Interviewer: What is the target?

Designer: A protein from the rust fungi, Pucciniales, annotated as a glutathione peroxidase. The sequence may cover just one domain. The binder is a nanobody, and all structures and binding changes here are computed, not measured.

Interviewer: These are the sequences, each numbered consecutively, without a special antibody scheme.

Target: MTSQAIKNKVEDAISDHAIIVFSKSHCPYCNSTKKTFKEFNQEIHVVELDQCEDGAEQQAYLKTKTGQGTVPNIFIHKTHIGGNSDLQQLKEKGELRNLFR

Starting nanobody: QVQLQESGGGLVQAGGSLRLSCAASGSISSIFRMGWYRQAPGKEREFVATIRRGGLTDYADSVKGRFTISRDNAKNTVYLQMNSLKPEDTAVYYCAVLAYATGEDGRLAEYWGQGTQVTVSS

Backbone model:
Amino acid sequence: MTSQAIKNKVEDAISDHAIIVFSKSHCPYCNSTKKTFKEFNQEIHVVELDQCEDGAEQQAYLKTKTGQGTVPNIFIHKTHIGGNSDLQQLKEKGELRNLFR
Amino acid sequence: QVQLQESGGGLVQAGGSLRLSCAASGSISSIFRMGWYRQAPGKEREFVATIRRGGLTDYADSVKGRFTISRDNAKNTVYLQMNSLKPEDTAVYYCAVLAYATGEDGRLAEYWGQGTQVTVSS
């Protein structure tokens, strides 16, 4: 069971940032996600779950919230986008820029 | 605007089945993802299942093999077939749709239904 404090922390982070990526510092897919946002000149907030004492708990809450237990776990304007493959699919179809507005 | 209406909830005995439907109406240009979420009293809302544009589905571990999500693109409707129901499946089930509304300048928005009660008696 994910504690209320973890829920509040994750929800506040999602609410406080236009683009937030829950990440692990050595994950190649996370790096690809970061590069994609840089390509589109978008500032992002990154939470490196492997560098947080409560990272596993945050990741478990995100899985309960979204169904996704993996990183990168991407939110744009509070909307859950998914992982790197979801982001790349939106980019390839020319739909990604529409999300930043 | 886009509106979502869930239906198909009710009372069922353990081991039974229900089929939930969620019809999206209003000015919708395209749908990126449709899904089902549930909330039991005193608990956090949790993911149940999604279906993406292109048909890719995903399920919570607790419902895999028992629930099947599907969609009818012509009707902008998503379904949740719930088999082998258990008392722990008791919750209000919410439909959520991530979509571009007609006339929206490129914004993807998430729309939620009012919820439908599913009660599974032992």
């Amino acid at each position: 069971m994910t504690s209320q404090a973890i829920k509040n922390k994750v929800e506040d982070a999602i609410s406080d940032h236009a683009i937030i990526v829950f990440s692990k510092s050595h994950c190649p897919y996370c790096n690809s996600t970061k590069k994609t946002f840089k390509e589109f000149n978008q500032e992002i907030h990154v939470v490196e779950l492997d560098q947080c004492e409560d990272g596993a708990e945050q990741q478990a809450y995100l899985k309960t919230k979204t169904g996704q237990g993996t990183v990168p776990n991407i939110f744009i304007h509070k909307t859950h986008i998914g992982g790197n493959s979801d982001l790349q699919q939106l980019k390839e179809k020319g739909e990604l820029r529409n999300l930043f507005r | 605007q886009v509106q979502l209406q869930e239906s198909g909830g009710g009372l069922v005995q353990a081991g039974g089945s229900l089929r939930l439907s969620c019809a999206a109406s209003g000015s919708i240009s395209s749908i990126f993802r449709m899904g089902w979420y549930r909330q039991a009293p005193g608990k956090e809302r949790e993911f149940v299942a999604t279906i993406r544009r292109g048909g890719l589905t995903d399920y919570a571990d607790s419902v895999k093999g028992r629930f099947t999500i599907s969609r009818d693109n012509a009707k902008n409707t998503v379904y949740l077939q719930m088999n082998s129901l258990k008392p722990e499946d008791t919750a209000v089930y919410y439909c959520a749709v991530l979509a571009y509304a007609t006339g929206e300048d490129g914004r993807l928005a998430e729309y939620w239904g009012q919820g439908t009660q599913v009660t599974v008696s032992s």

Where is the site?

Designer: Around the target's strand from T79 to G82. Nearby are helical residues D86, L90, E95 and L99, the end of the chain at R101, and a stretch from K63 to G67. The nanobody reaches it with all three CDR loops and part of its framework.

Interviewer: Mutations are always in the nanobody, and each step is compared with the current lead, initially the starting design. What do F32P and R107D do?

Designer: Predicted affinity falls sharply, and the variant has no reliable placement. In the lead, CDR1's F32 rests against target L90, and CDR3's R107 hydrogen-bonds to the backbone of target R101. Proline may distort the loop, and aspartate reverses a charge, but their effects can't be separated.

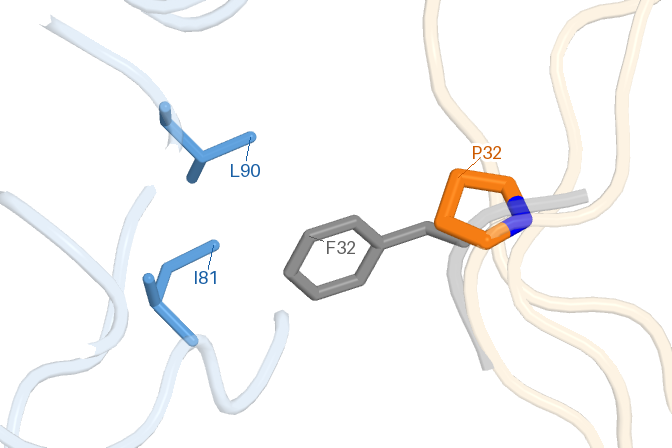
F32P, overlaid on the earlier pose near target I81 and L90, with the old side chain gray, the new one orange and target residues blue. Throughout, dashed lines are the polar contacts of just the one model drawn; the text goes by what most predictions agree on, which may be fewer bonds.

Interviewer: What about R33S, R52S and R107K?

Designer: The modelled interaction gets much weaker, with no trustworthy pose. Three arginines go at once: R33, bonded to the target's H80 backbone; CDR2's R52, in a salt bridge with target D86; and R107. Serine probably lacks the reach for either of the first two jobs.

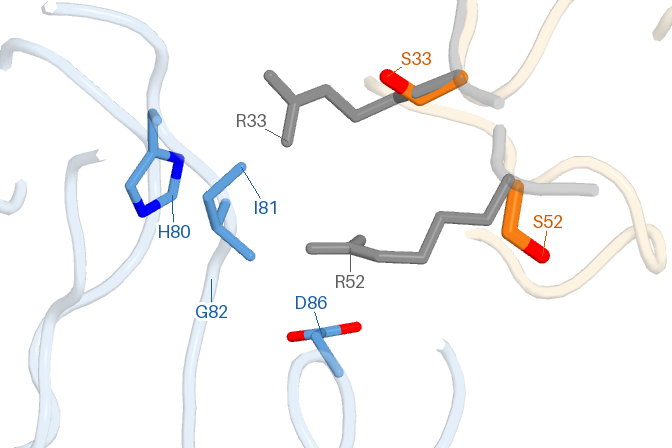
R52S and R33S, overlaid on the earlier pose near target H80, I81, G82 and D86.

Interviewer: And F32A, Y100Q and G106D?

Designer: Predicted affinity drops a long way, and the pose is uncertain. Besides F32's contact with target L90, the lead has CDR3's Y100 grazing target E95 and L99, and G106 grazing N98. Losing two rings and a flexible glycine could each contribute.

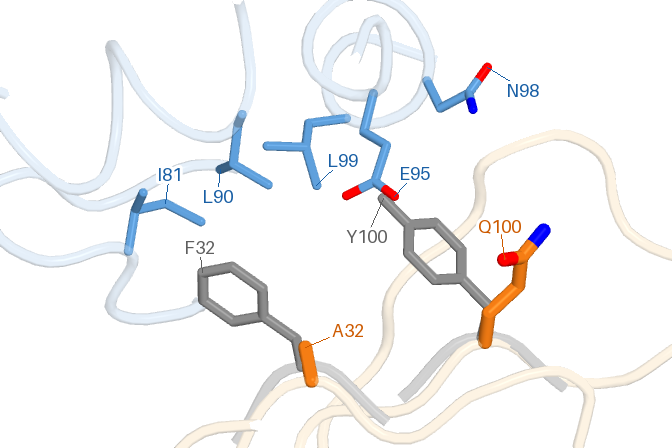
F32A and Y100Q, overlaid on the earlier pose near target I81, L90, E95, N98 and L99.

Interviewer: How do R53S and D58N fare in CDR2?

Designer: The modelled interaction gets stronger, and this becomes the current lead. R53 has a salt bridge with target E95 but also sits near positively charged K93. Serine gives up both attraction and repulsion. N58 hydrogen-bonds to the target's G67 backbone, where D58 has no lasting contact, plausibly because an amide can donate a hydrogen bond. Either mutation could account for the gain.

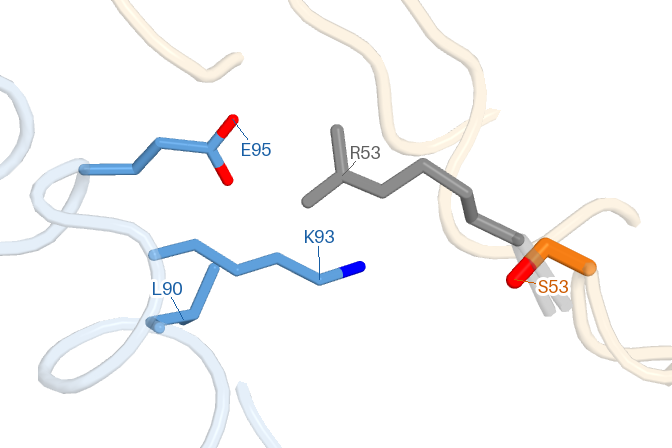
R53S, with target L90, K93 and E95.

Interviewer: Next come F32Y, L98Y and Y100H.

Designer: Predicted affinity falls steeply, and no dependable pose emerges. In the new lead, F32 has no consistent contact, CDR3's L98 only brushes target T79 and H80, and Y100 lies against target E95, bonding to its backbone. Tyrosine might crowd position 98, or histidine might fall short at 100.

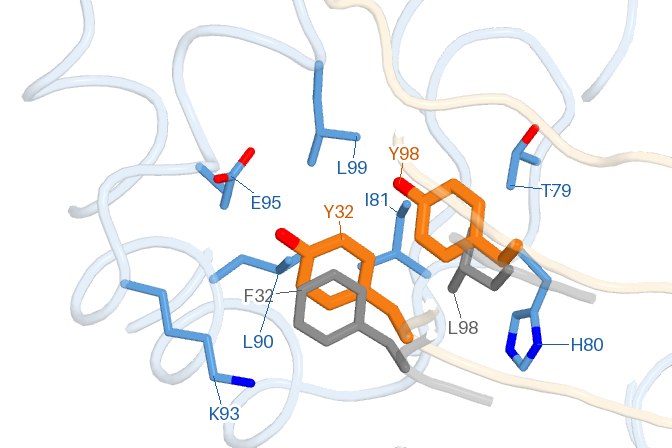
F32Y and L98Y, with target T79, H80, I81, L90, K93, E95 and L99.

Interviewer: What happens with N58D and Y100E?

Designer: The modelled interaction weakens. Restoring aspartate at 58 removes the bond to target G67. Glutamate at 100 replaces the tyrosine's contacts with a negative charge beside target E95, itself negative. Both look unfavorable, though their shares are unknown.

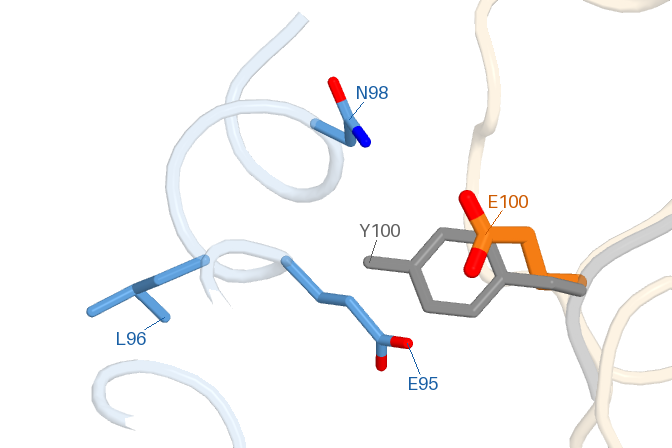
Y100E, with target E95, L96 and N98.

Interviewer: And R33Y, L98S and L108F?

Designer: There is a large fall in predicted affinity, with no credible placement. The mutations replace the arginine bonded to the target's H80 backbone, shrink the side chain beside T79, and enlarge CDR3's L108, which nestles against target L90 and L99. No single cause stands out.

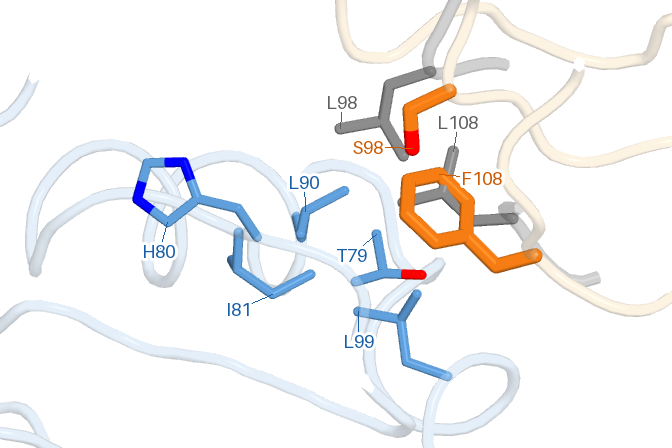
L108F and L98S, with target T79, H80, I81, L90 and L99.

Interviewer: What about F32Y, L56S and D105T?

Designer: Predicted affinity rises, and all three are carried forward. Y32 hydrogen-bonds to target Q89, which phenylalanine, lacking a hydroxyl, cannot do. CDR2's position 56 has no regular contact either way. CDR3's D105, paired with target R101 in the starting design, has no stable partner by this stage, and threonine just skims target N98. The tyrosine is a plausible contributor but isn't isolated. Its presence here does suggest that it wasn't the sole problem when combined with L98Y and Y100H.

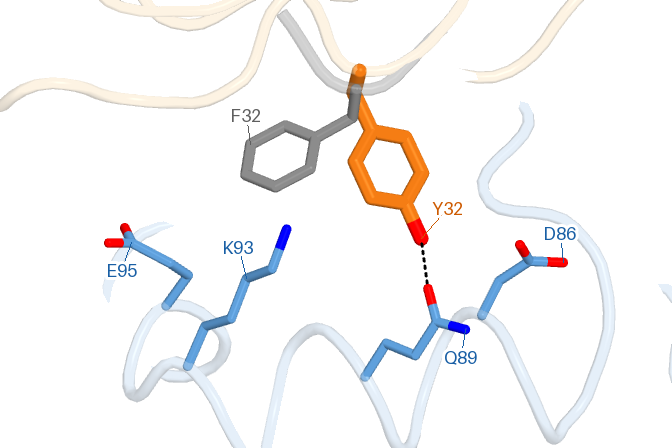
F32Y, with target D86, Q89, K93 and E95.

Interviewer: What does R33H do alone?

Designer: It makes the modelled interaction weaker. Histidine keeps the bond to the target's H80 backbone, but the nanobody shifts. Y32 trades target Q89 for L90, K93 and E95. In the framework, F47 loses its backbone-to-backbone bond with target T64, and D61 its salt bridge with target K63. Arginine's length may be what lets it reach H80 while the framework stays seated.

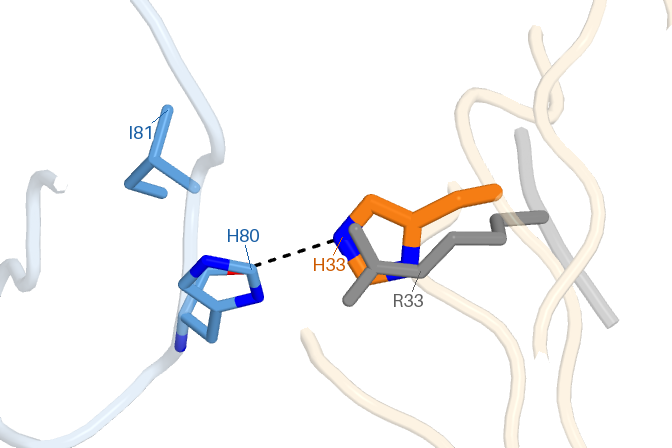
R33H, with target H80 and I81.

Interviewer: And L98I?

Designer: Predicted affinity rises substantially, making this the current lead. Where leucine only brushes target T79 and H80, isoleucine sits firmly against T79. It is the same size but branches closer to the backbone, which seems to suit this strand. Elsewhere, Y32 leaves target Q89, settles against I81 and L90, and bonds to the I81 backbone, while L108 loses touch with L90. The gain may therefore reflect a better fit beyond position 98.

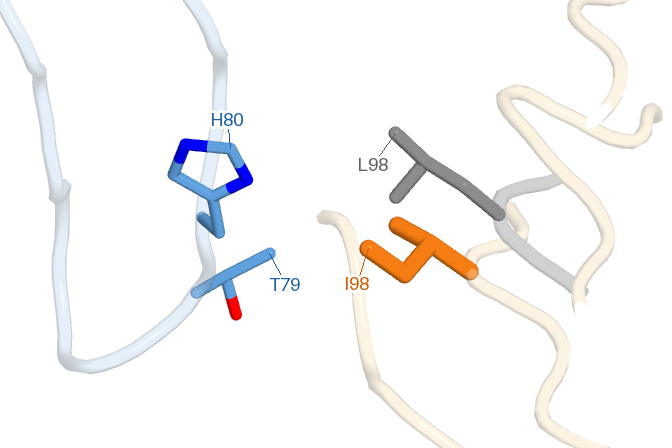
L98I, with target T79 and H80.

Interviewer: How about Y32W, Y100R and R107E?

Designer: The modelled interaction is far weaker, and its geometry is unreliable. Tryptophan lacks the hydroxyl of Y32 and may be too bulky beside target I81 and L90. Y100 now both touches and hydrogen-bonds to target E95, while R107 lies along target H77 and bonds to the R101 backbone. Arginine at 100 might be expected to suit E95, but any such benefit doesn't rescue this combination.

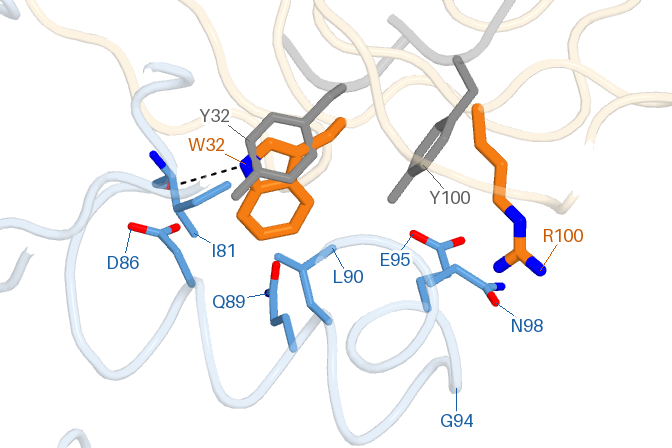
Y32W and Y100R, with target I81, D86, Q89, L90, G94, E95 and N98.

Interviewer: What does G54S do in CDR2?

Designer: Predicted affinity falls heavily. Glycine has no persistent target contact, and serine merely grazes target D86 and Q89. Yet three nanobody residues lose hydrogen bonds: R33 to H80, F47 to T64 and Y100 to E95. Perhaps the loop needs glycine's backbone freedom, or there is too little room for a side chain.

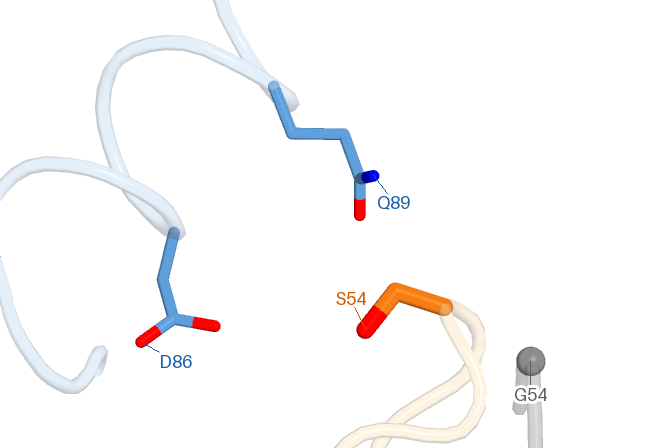
G54S, with target D86 and Q89.

Interviewer: And G54S together with Y100F?

Designer: Again the modelled interaction is much weaker than the lead's. S54 now bonds to target D86. F100 lies against target E95 and L99, but has no hydroxyl for bonding to E95. Nanobody S30 picks up a bond to E95, and N58 leans on target G67, while the R33–H80 and F47–T64 bonds are lost. Since G54S alone is so costly in the predictions, this says little about Y100F.

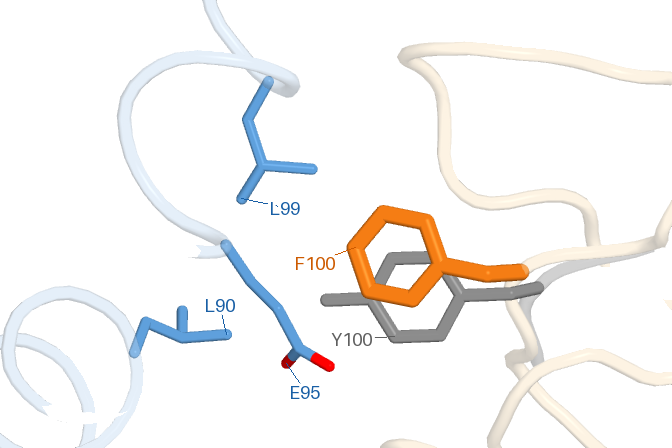
Y100F, with target L90, E95 and L99.

Interviewer: What about R52F?

Designer: Predicted affinity falls. The ring rests on target I81 and G82, but the salt bridge with D86 is gone. Nanobody S56 bonds to D86 instead, and F47 and N58 gain close contact with target K65 and G67 respectively. However, R33, F47 and N58 lose hydrogen bonds to H80, T64 and G67. Added surface contact apparently doesn't repay the lost polar pairings.

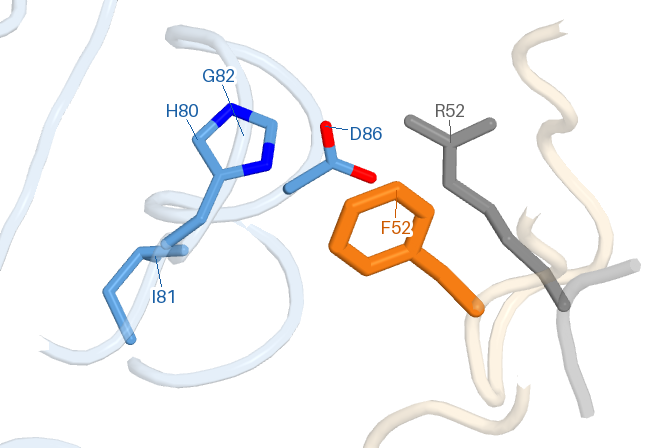
R52F, with target H80, I81, G82 and D86.

Interviewer: Suppose R52F and G54S are combined?

Designer: The modelled interaction gets far weaker. F52 again trades the salt bridge for target I81 and G82. S54 bonds to target D86 and makes a backbone hydrogen bond with Q89, while N58 presses against target G67 and Q68. The same bonds to H80, T64 and G67 disappear. The fall exceeds that of R52F alone, consistent with serine being unwelcome at 54 even when it finds partners.

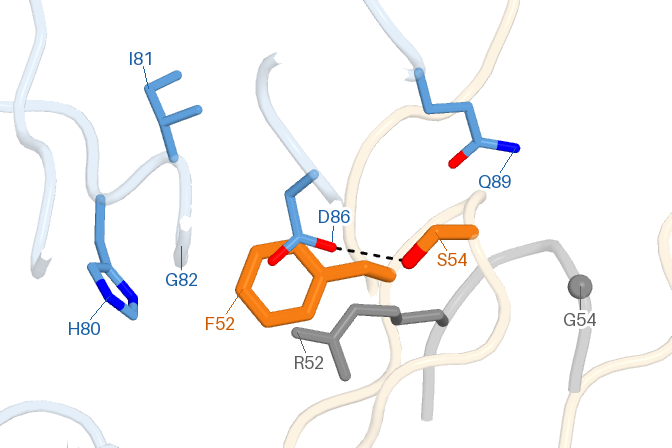
R52F and G54S, with target H80, I81, G82, D86 and Q89.

Interviewer: And Y32F with R52F?

Designer: Predicted affinity drops sharply. F32 still touches target I81 and L90 but loses the bond to the I81 backbone, and F52 touches I81 rather than pairing with D86. The pose moves. Nanobody F47, S53 and S56 gain contacts with target K65, K93 and D86 respectively, while the bonds to H80, T64 and G67 are lost again. This fares worse than R52F alone, suggesting that the Y32 hydroxyl matters, at least in that setting.

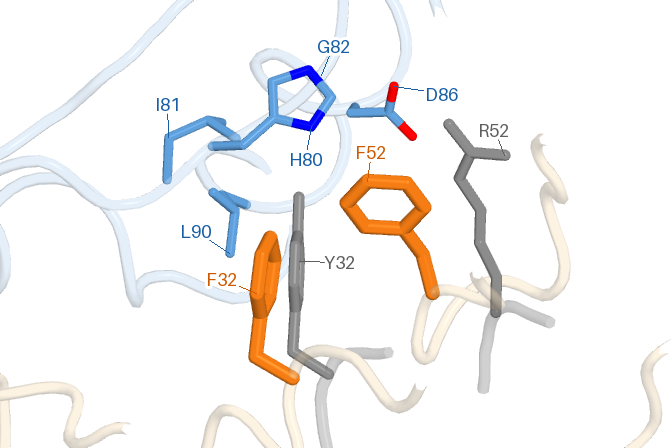
Y32F and R52F, with target H80, I81, G82, D86 and L90.

Interviewer: What do R52S, I98T and R107K do?

Designer: They make the modelled interaction much weaker. S52 loses target D86, T98 only skims target T79, and K107 holds neither H77 nor R101. L108 gains contact with T79, but R33 loses a bond to H80. Lysine keeps arginine's charge and threonine keeps isoleucine's branching, yet neither preserves the contacts here. The blame can't be divided among the three.

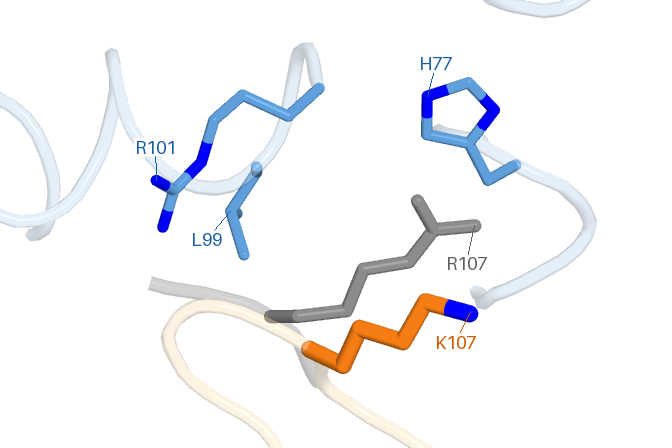
R107K, with target H77, L99 and R101.

Interviewer: Which design comes out best overall?

Designer: The lead established by L98I, carrying F32Y, R53S, L56S, D58N, L98I and D105T. Its predicted affinity is far above the starting design's, and its modelled interface is confident, though actual binding is unknown.

Final nanobody: QVQLQESGGGLVQAGGSLRLSCAASGSISSIYRMGWYRQAPGKEREFVATIRSGGSTNYADSVKGRFTISRDNAKNTVYLQMNSLKPEDTAVYYCAVIAYATGETGRLAEYWGQGTQVTVSS

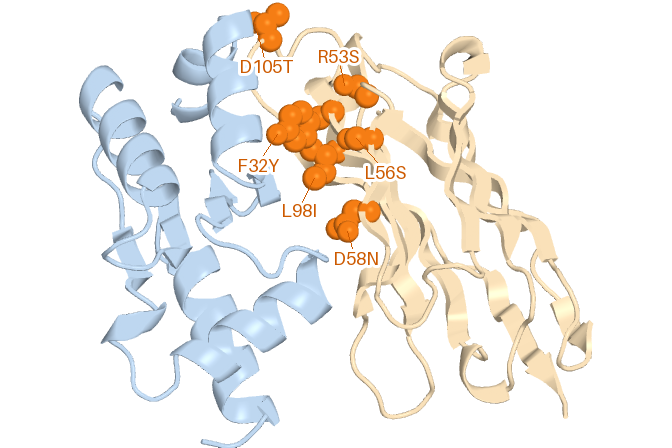
The final complex, with the target pale blue, the nanobody pale orange and side chains that differ from the start shown as orange spheres.

Interviewer: So what does this target want from a binder?

Designer: The predictions favor a close fit along its strand: isoleucine at nanobody position 98 against T79, a long arginine at 33 bonding to H80 and I81, and tyrosine at 32 offering a ring to I81 and L90 and a hydroxyl to the I81 backbone. They also favor arginine at 52 opposite D86, and glycine at 54.

The favored design further pairs N58 with target G67, Y100 with E95, R107 with H77 and R101, and L108 with L99, although those positions change only alongside others. Its framework contributes too, with E44 and D61 meeting target K7 and K63, and F47 lying along T64, T66 and G67.

The predictions argue against histidine at 33, phenylalanine at 52, serine at 54 and, less certainly, a negative charge facing E95. Above all, they disfavor new local contacts that come at the cost of the hydrogen bonds to the target's H80 and T64.